A nanobody against a Treponema antibiotic biosynthesis monooxygenase

A glutamine marks one end of the binding site on this target, an antibiotic biosynthesis monooxygenase from Treponema sp., and offers hydrogen bonds through both its side chain and its backbone. From there the site runs along a mostly helical surface. All structures and outcomes here are computed, so a prediction of the complex, rather than an assay, decides how each variant fares.

Target sequence: MYVQVKYTLKSGCRDDFYQRFRDNNIREMSSTEPGNIEFEIYMPHDRGNEICIFEKWETLEDQEKHTQTLHYAILCELKAKYAKKVEEKKYWLTDFEDAETEDFSLR

Starting nanobody: QVQLVESGGGLVQAGGSLRLSCAASGITISRYFMAWYRQDPGKQRALVARILTGGSTFYDDSVKGRFTISRDNAKNTVHLQMNSLKPEDTAVYYCNALSPSTADEYWGQGTQVTVSS

The two are predicted to dock like this:
Amino acid sequence: MYVQVKYTLKSGCRDDFYQRFRDNNIREMSSTEPGNIEFEIYMPHDRGNEICIFEKWETLEDQEKHTQTLHYAILCELKAKYAKKVEEKKYWLTDFEDAETEDFSLR
Amino acid sequence: QVQLVESGGGLVQAGGSLRLSCAASGITISRYFMAWYRQDPGKQRALVARILTGGSTFYDDSVKGRFTISRDNAKNTVHLQMNSLKPEDTAVYYCNALSPSTADEYWGQGTQVTVSS
Repeated sequence: MYVQVKYTLKSGCRDDFYQRFRDNNIREMSSTEPGNIEFEIYMPHDRGNEICIFEKWETLEDQEKHTQTLHYAILCELKAKYAKKVEEKKYWLTDFEDAETEDFSLR
Repeated sequence: QVQLVESGGGLVQAGGSLRLSCAASGITISRYFMAWYRQDPGKQRALVARILTGGSTFYDDSVKGRFTISRDNAKNTVHLQMNSLKPEDTAVYYCNALSPSTADEYWGQGTQVTVSS
């Protein structure tokens, strides 16, 4: 199960948001939760007021338990303080049957 | 219109107890992270205790084992049981509601707690 969260922040706030995100260990705490496969934060290079968080969870229940953690509550506090808009999308994804991986280290 | 109204503050001797209450109207507290904050003169508000929508609780280290946050969804109220009070617990205490889905945040007007030696 994939979760995509896009934050549109107040002007000039992205560096402070990210510093507080790091200082509270939100990525580290989230990535060690049962059923977490991926928890990553991305900052678009050329859109300085945007942040994206991408999450992968084994089950919907695992993601729901995530919303009951202290580090999730802190992230909600950061949203309340810094964000103008928050857009969340959830996906069920399956791999393509014929998908390929290229490993350039084997050349 | 959302209102959070604190009560139960007052003057108490060190070692005593108080129970703070927060009555909410205009929101259903079961959908909110509820918290108590305190403010000392000339300082910023600091988190004392928080209760999440699923019932998980978190406390500042200085109050662990002495204070208990709880909520009654049927009465739409949140409580802070304050035991073994110390003079350093003297502050204005505020009720806070934070929506995890919308990030809306509401504050009460505060209630004074004074602990005498």

Numbering is sequential along each chain and follows no antibody scheme. In the starting model, binder CDR2 residues Thr53, Gly54 and Ser56 hydrogen-bond to that glutamine, Gln68. Binder Leu52 lies against target Gln68 and Thr69, Phe58 against Thr69 and Leu70, and Arg50 forms a salt bridge with target Glu77. Phe33 of CDR1 covers target Tyr72, Ala73 and Cys76. In CDR3, Leu98 meets target Cys76 and Glu77, and Ala103 meets target Lys79 and Ala80. Every replacement is made in the binder, on the best design so far, called the parent.

Variant 1. With leucine 52 to isoleucine and threonine 53 to tyrosine, both in CDR2, the modelled interface deteriorates sharply. In the parent, Leu52 rests on target Gln68 and Thr69, and Thr53 hydrogen-bonds to Gln68. A differently branched chain and a large ring may fit poorly there, but the variant has no reliable pose to show it.

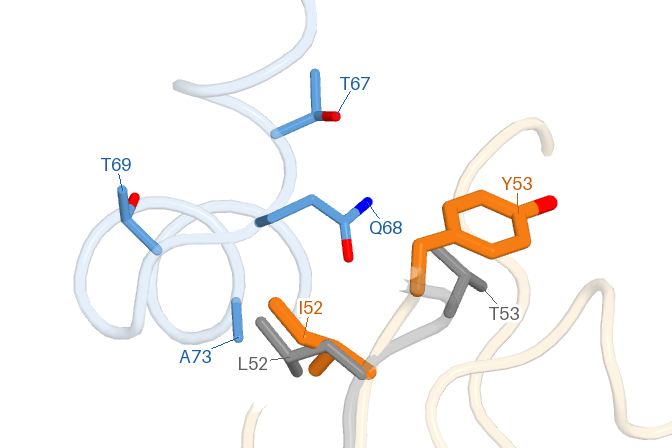
Leucine 52 to isoleucine and threonine 53 to tyrosine, laid onto the parent's pose, with old side chains gray, new ones orange, and target Thr67, Gln68, Thr69 and Ala73 blue. In every panel, a dashed line is a polar contact in that particular model; the text counts only contacts that most of the models share.

Variant 2. Threonine 53 to isoleucine, made alone, gives lower predicted affinity. Isoleucine keeps threonine's branched shape but lacks its hydroxyl, so loss of the hydrogen bond to target Gln68 is a plausible cause. The new pose is too uncertain to confirm this.

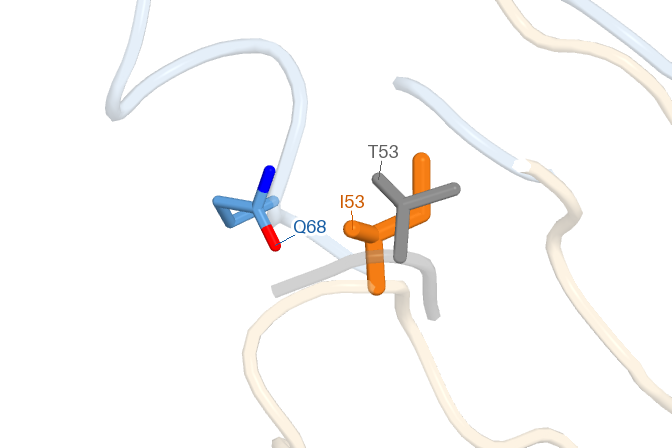
Threonine 53 to isoleucine, beside target Gln68.

Variant 3. Leucine 52 to glycine comes with proline 100 to glutamine in CDR3, and the modelled interface deteriorates. Glycine removes the side chain that lay on target Gln68 and Thr69, whereas Pro100 only grazed target Tyr72, Cys76 and Lys79. Both replacements could loosen their loops, and the binder is not placed with confidence.

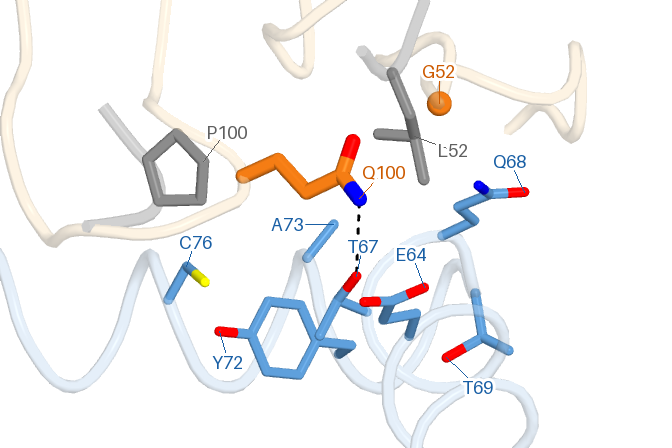
Leucine 52 to glycine and proline 100 to glutamine, with target Gln68, Thr69, Tyr72 and Cys76.

Variant 4. For arginine 50 to lysine with glycine 54 to threonine, predicted affinity is lower. Lysine keeps the positive charge but may reach target Glu77 less well, and threonine adds bulk where the binder's backbone bonds to target Gln68. Without a dependable pose, either could be responsible.

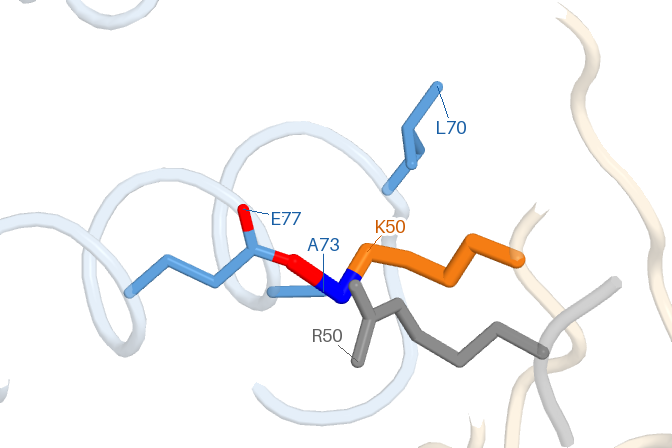
Arginine 50 to lysine, near target Leu70, Ala73 and Glu77.

Variant 5. Changing phenylalanine 58 to methionine in CDR2 makes the modelled interface deteriorate. The parent's ring lies on target Thr69 and Leu70. Methionine is also hydrophobic, which suggests that a flat, rigid surface matters here, though its own contacts cannot be read reliably.

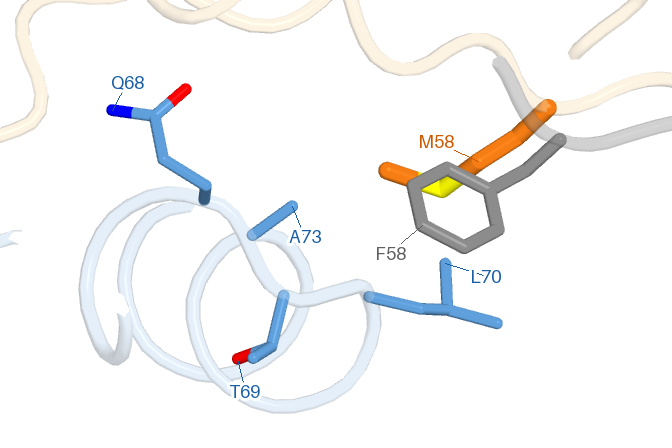
Phenylalanine 58 to methionine, with target Gln68, Thr69, Leu70 and Ala73.

Variant 6. Threonine 53 to proline and phenylalanine 58 to asparagine leave predicted affinity far lower. Proline has no hydroxyl for target Gln68 and constrains the backbone, while small, polar asparagine is unlikely to cover target Thr69 and Leu70 as the ring does. No trustworthy pose emerges, and the starting design remains the parent.

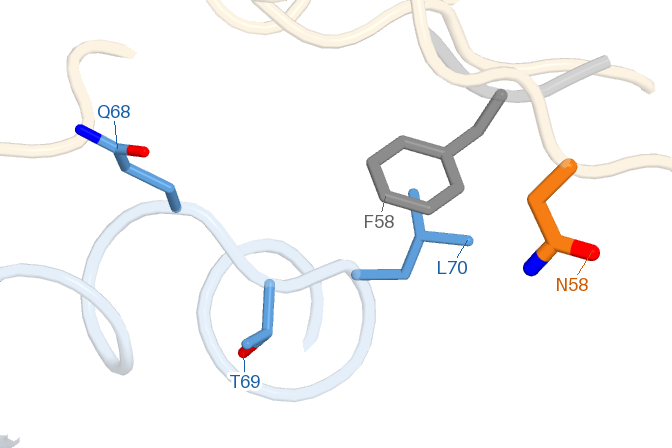
Phenylalanine 58 to asparagine, beside target Gln68, Thr69 and Leu70.

Variant 7. With serine 99 to asparagine and alanine 103 to valine, both in CDR3, the modelled interface improves greatly. Position 99 makes no lasting target contact before or after. Ala103 sat on target Lys79 and Ala80, but Val103 lies further along, against Ala83 and the strand residues Lys84 and Lys85. The larger hydrophobic group probably suits the alanine and the nonpolar parts of the lysines, although Asn99 could also shape the loop. Both replacements carry forward.

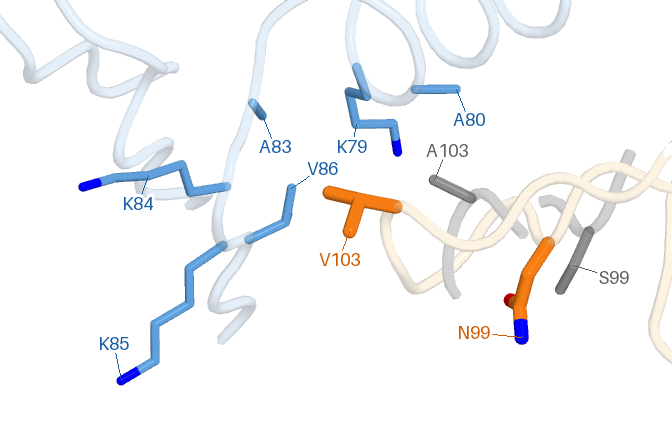
Serine 99 to asparagine and alanine 103 to valine, with target Lys79, Ala80, Ala83, Lys84 and Lys85.

Variant 8. Leucine 52 to valine gives much lower predicted affinity than the new parent. Leu52 leans on target Gln68, and the shorter valine may fail to reach it, although the variant's placement is uncertain. Hydrophobic character alone does not seem to be enough here.

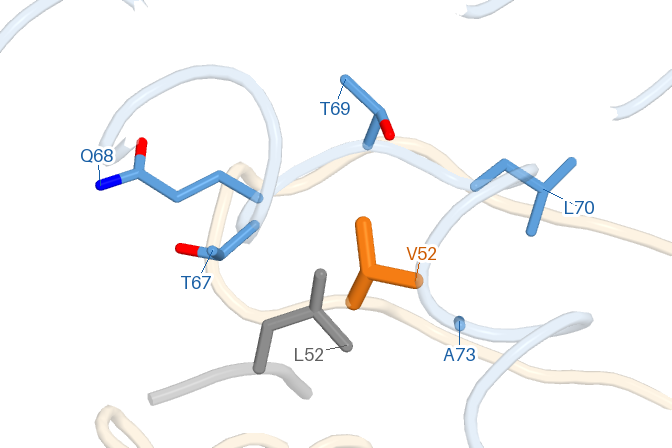
Leucine 52 to valine, among target Thr67, Gln68, Thr69, Leu70 and Ala73.

Variant 9. Threonine 28 to serine in CDR1 accompanies valine 103 to alanine, and the modelled interface deteriorates markedly. Neither residue at 28 engages the target consistently. Ala103 returns to target Lys79 and Ala80, giving up Ala83, Lys84 and Lys85. Since Asn99 is still present, this points to valine as the main source of the earlier gain, though the change at 28 prevents a clean test.

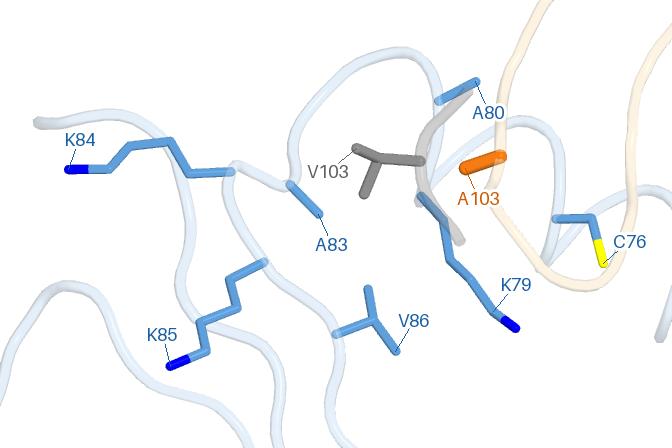
Valine 103 to alanine, with target Lys79, Ala80, Ala83, Lys84 and Lys85.

Variant 10. After arginine 50 to lysine and threonine 53 to lysine, predicted affinity is far lower. The parent's Arg50 both lies against target Glu77 and pairs with its charge, and Thr53 bonds to target Gln68. Flexible lysines may reproduce neither geometry, but the prediction settles on no clear arrangement.

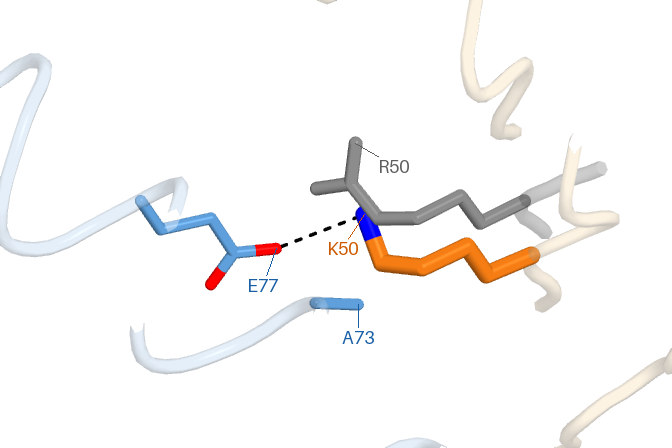
Arginine 50 to lysine, beside target Ala73 and Glu77.

Variant 11. On changing glycine 54 to phenylalanine, the modelled interface deteriorates severely. Gly54 bonds to target Gln68 through its backbone. A bulky ring could block that close approach or disfavor a turn that glycine adopts easily, and the pose is too doubtful to say which.

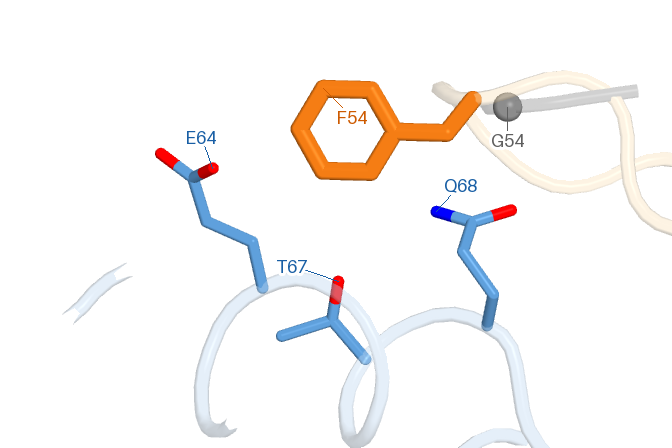
Glycine 54 to phenylalanine, near target Glu64, Thr67 and Gln68.

Variant 12. Phenylalanine 33 to alanine in CDR1 and glutamate 105 to aspartate in CDR3 yield much lower predicted affinity. Alanine removes the ring covering target Tyr72, Ala73 and Cys76, and aspartate shortens a side chain that rested on target Ala80. The ring seems the larger loss, but the replacements are not separated and no reliable complex is predicted.

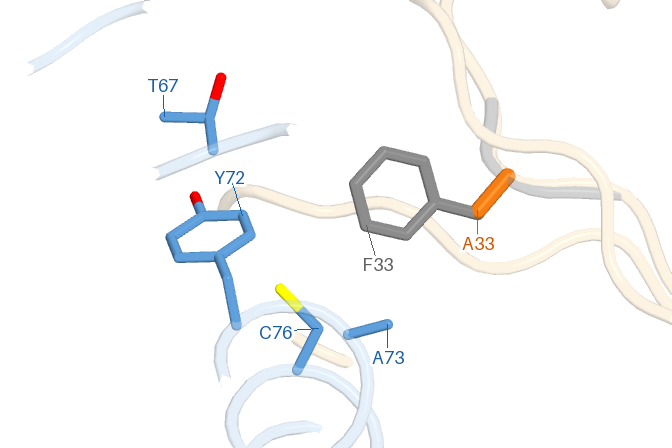
Phenylalanine 33 to alanine, laid onto the parent's pose, with target Thr67, Tyr72, Ala73 and Cys76.

Variant 13. For serine 56 to asparagine in CDR2, predicted affinity is higher. Ser56 bonded to the backbone of target Gln68 in the starting design, but in the parent it only brushes that residue. Asn56 makes such a bond again, probably because its amide reaches further than a serine hydroxyl. This variant becomes the parent.

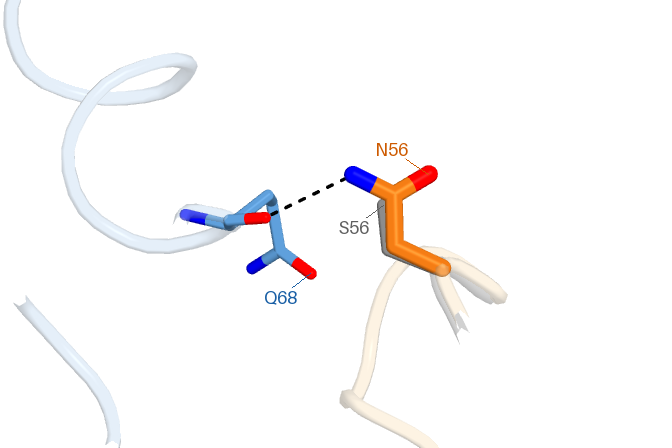
Serine 56 to asparagine, beside target Gln68.

Variant 14. With proline 100 to isoleucine and valine 103 to tryptophan, the modelled interface deteriorates steeply. In the parent, the backbone of Pro100 bonds to target Lys79, and Val103 fits against target Ala83, Lys84 and Lys85. Losing proline may relax the loop, and tryptophan may be too large, but the new contacts are unresolved.

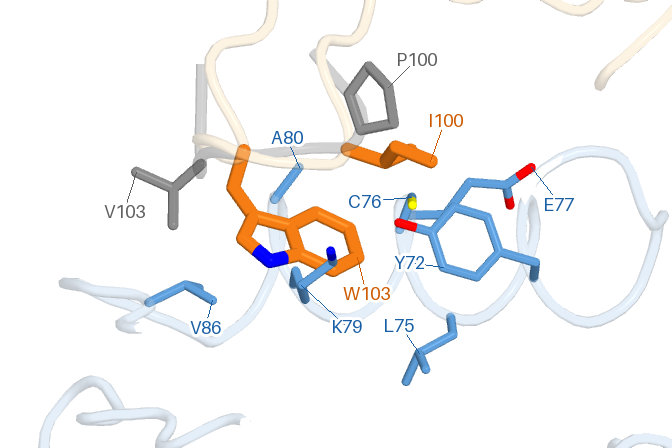
Proline 100 to isoleucine and valine 103 to tryptophan, laid onto the parent's pose, with target Tyr72, Cys76, Lys79, Ala80 and Val86.

Variant 15. Arginine 50 to isoleucine comes with threonine 102 to serine in CDR3, and the modelled interface improves. The salt bridge to target Glu77 disappears, and Ile50 only skims target Leu70 and Ala73. Ser102 gains a backbone hydrogen bond to target Lys79, where Thr102 had no stable contact, and binder Leu52 regains target Thr69. These gains may outweigh both the lost bridge and a new approach of binder Glu105 to the like-charged Glu77. Neither replacement can be credited alone, and both are kept.

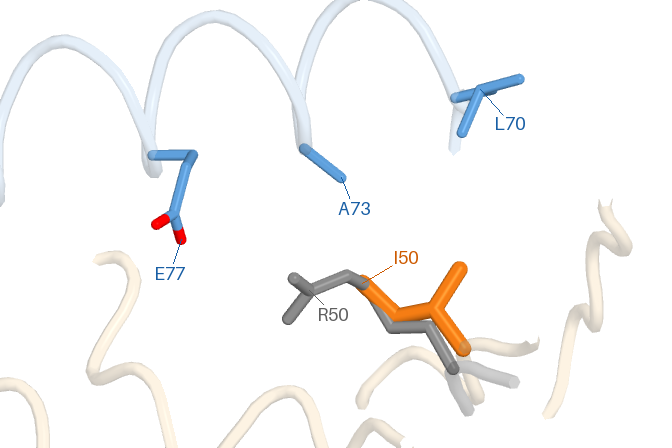
Arginine 50 to isoleucine, near target Leu70, Ala73 and Glu77.

Variant 16. Threonine 53 to serine and glycine 54 to threonine make predicted affinity far lower. Both positions lose their hydrogen bonds to target Gln68: Ser53 disengages despite keeping a hydroxyl, and Thr54 merely rests against the glutamine. Binder Leu52 also loses target Thr69, and Ser102 its bond to target Lys79, suggesting that a disturbance in CDR2 shifts the whole binder.

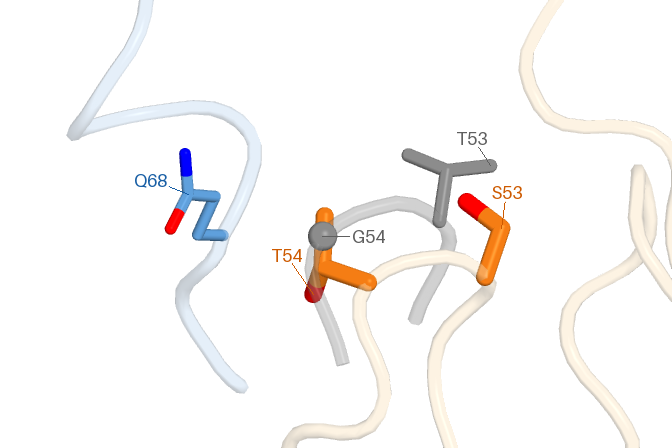
Threonine 53 to serine and glycine 54 to threonine, beside target Gln68.

Variant 17. With glycine 55 to arginine in CDR2 and proline 100 to glutamate, the modelled interface deteriorates strongly. The contacts do not explain this. Position 55 still just grazes target Gln68, while Glu100 keeps the backbone bond to target Lys79 and adds contact with Tyr72. Altered loop shape or the new charges may be the cost.

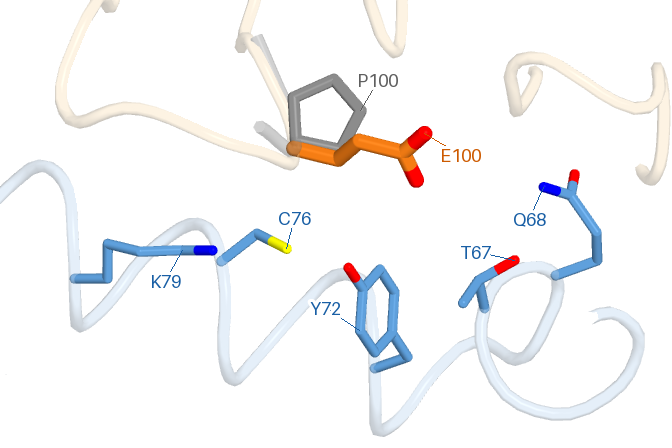
Proline 100 to glutamate, with target Gln68, Tyr72, Cys76 and Lys79.

Variant 18. Phenylalanine 33 to tryptophan and serine 102 to alanine give much lower predicted affinity. Tryptophan may overfill the space over target Tyr72, Ala73 and Cys76. Alanine could in principle keep the backbone bond to target Lys79, though serine may help to position it. No firm pose is available to distinguish these effects.

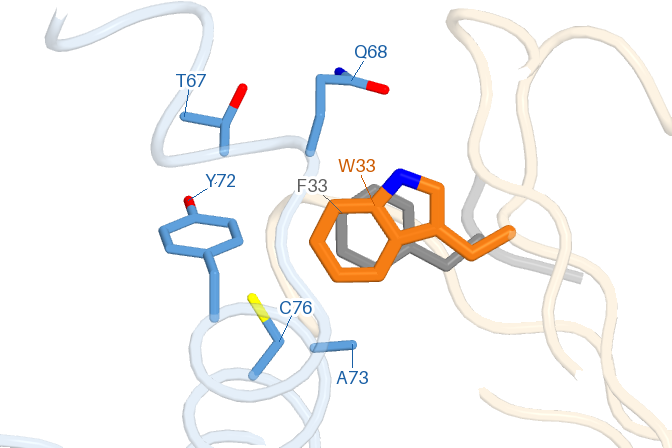
Phenylalanine 33 to tryptophan, with target Gln68, Tyr72, Ala73 and Cys76.

The best design overall is variant 15, with a confidently modelled interface and far higher predicted affinity than the start. It carries arginine 50 to isoleucine, serine 56 to asparagine, serine 99 to asparagine, threonine 102 to serine and alanine 103 to valine.

Final nanobody: QVQLVESGGGLVQAGGSLRLSCAASGITISRYFMAWYRQDPGKQRALVAIILTGGNTFYDDSVKGRFTISRDNAKNTVHLQMNSLKPEDTAVYYCNALNPSSVDEYWGQGTQVTVSS

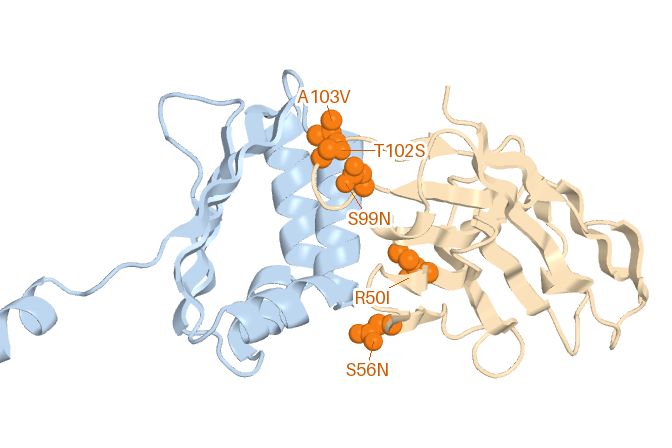
The whole final complex, with the target pale blue, the binder pale orange, and side chains that differ from the start as orange spheres.

The predictions favor a binder that surrounds target Gln68 with hydrogen bonds, using threonine at 53, the backbone of glycine at 54 and asparagine at 56. Beside these they favor leucine at 52 and phenylalanine at 58 to cover target Gln68, Thr69 and Leu70. In the middle of the site, binder Phe33 covers target Tyr72, Ala73 and Cys76, next to Leu98, which is never varied. At the far end, the preferred CDR3 offers the backbones of Pro100 and Ser102 to target Lys79 and a modest hydrophobic side chain, valine at 103, to target Ala83.

The salt bridge to target Glu77 is dispensable in the models, at least when binder Ile50 comes with Ser102. Single replacements argue against valine at 52, isoleucine at 53, a bulky ring at 54 and methionine at 58. With less certainty, because the changes come in pairs, the predictions also disfavor lysine at 50, a much smaller or larger residue at 33 or 103, and giving up the proline at 100.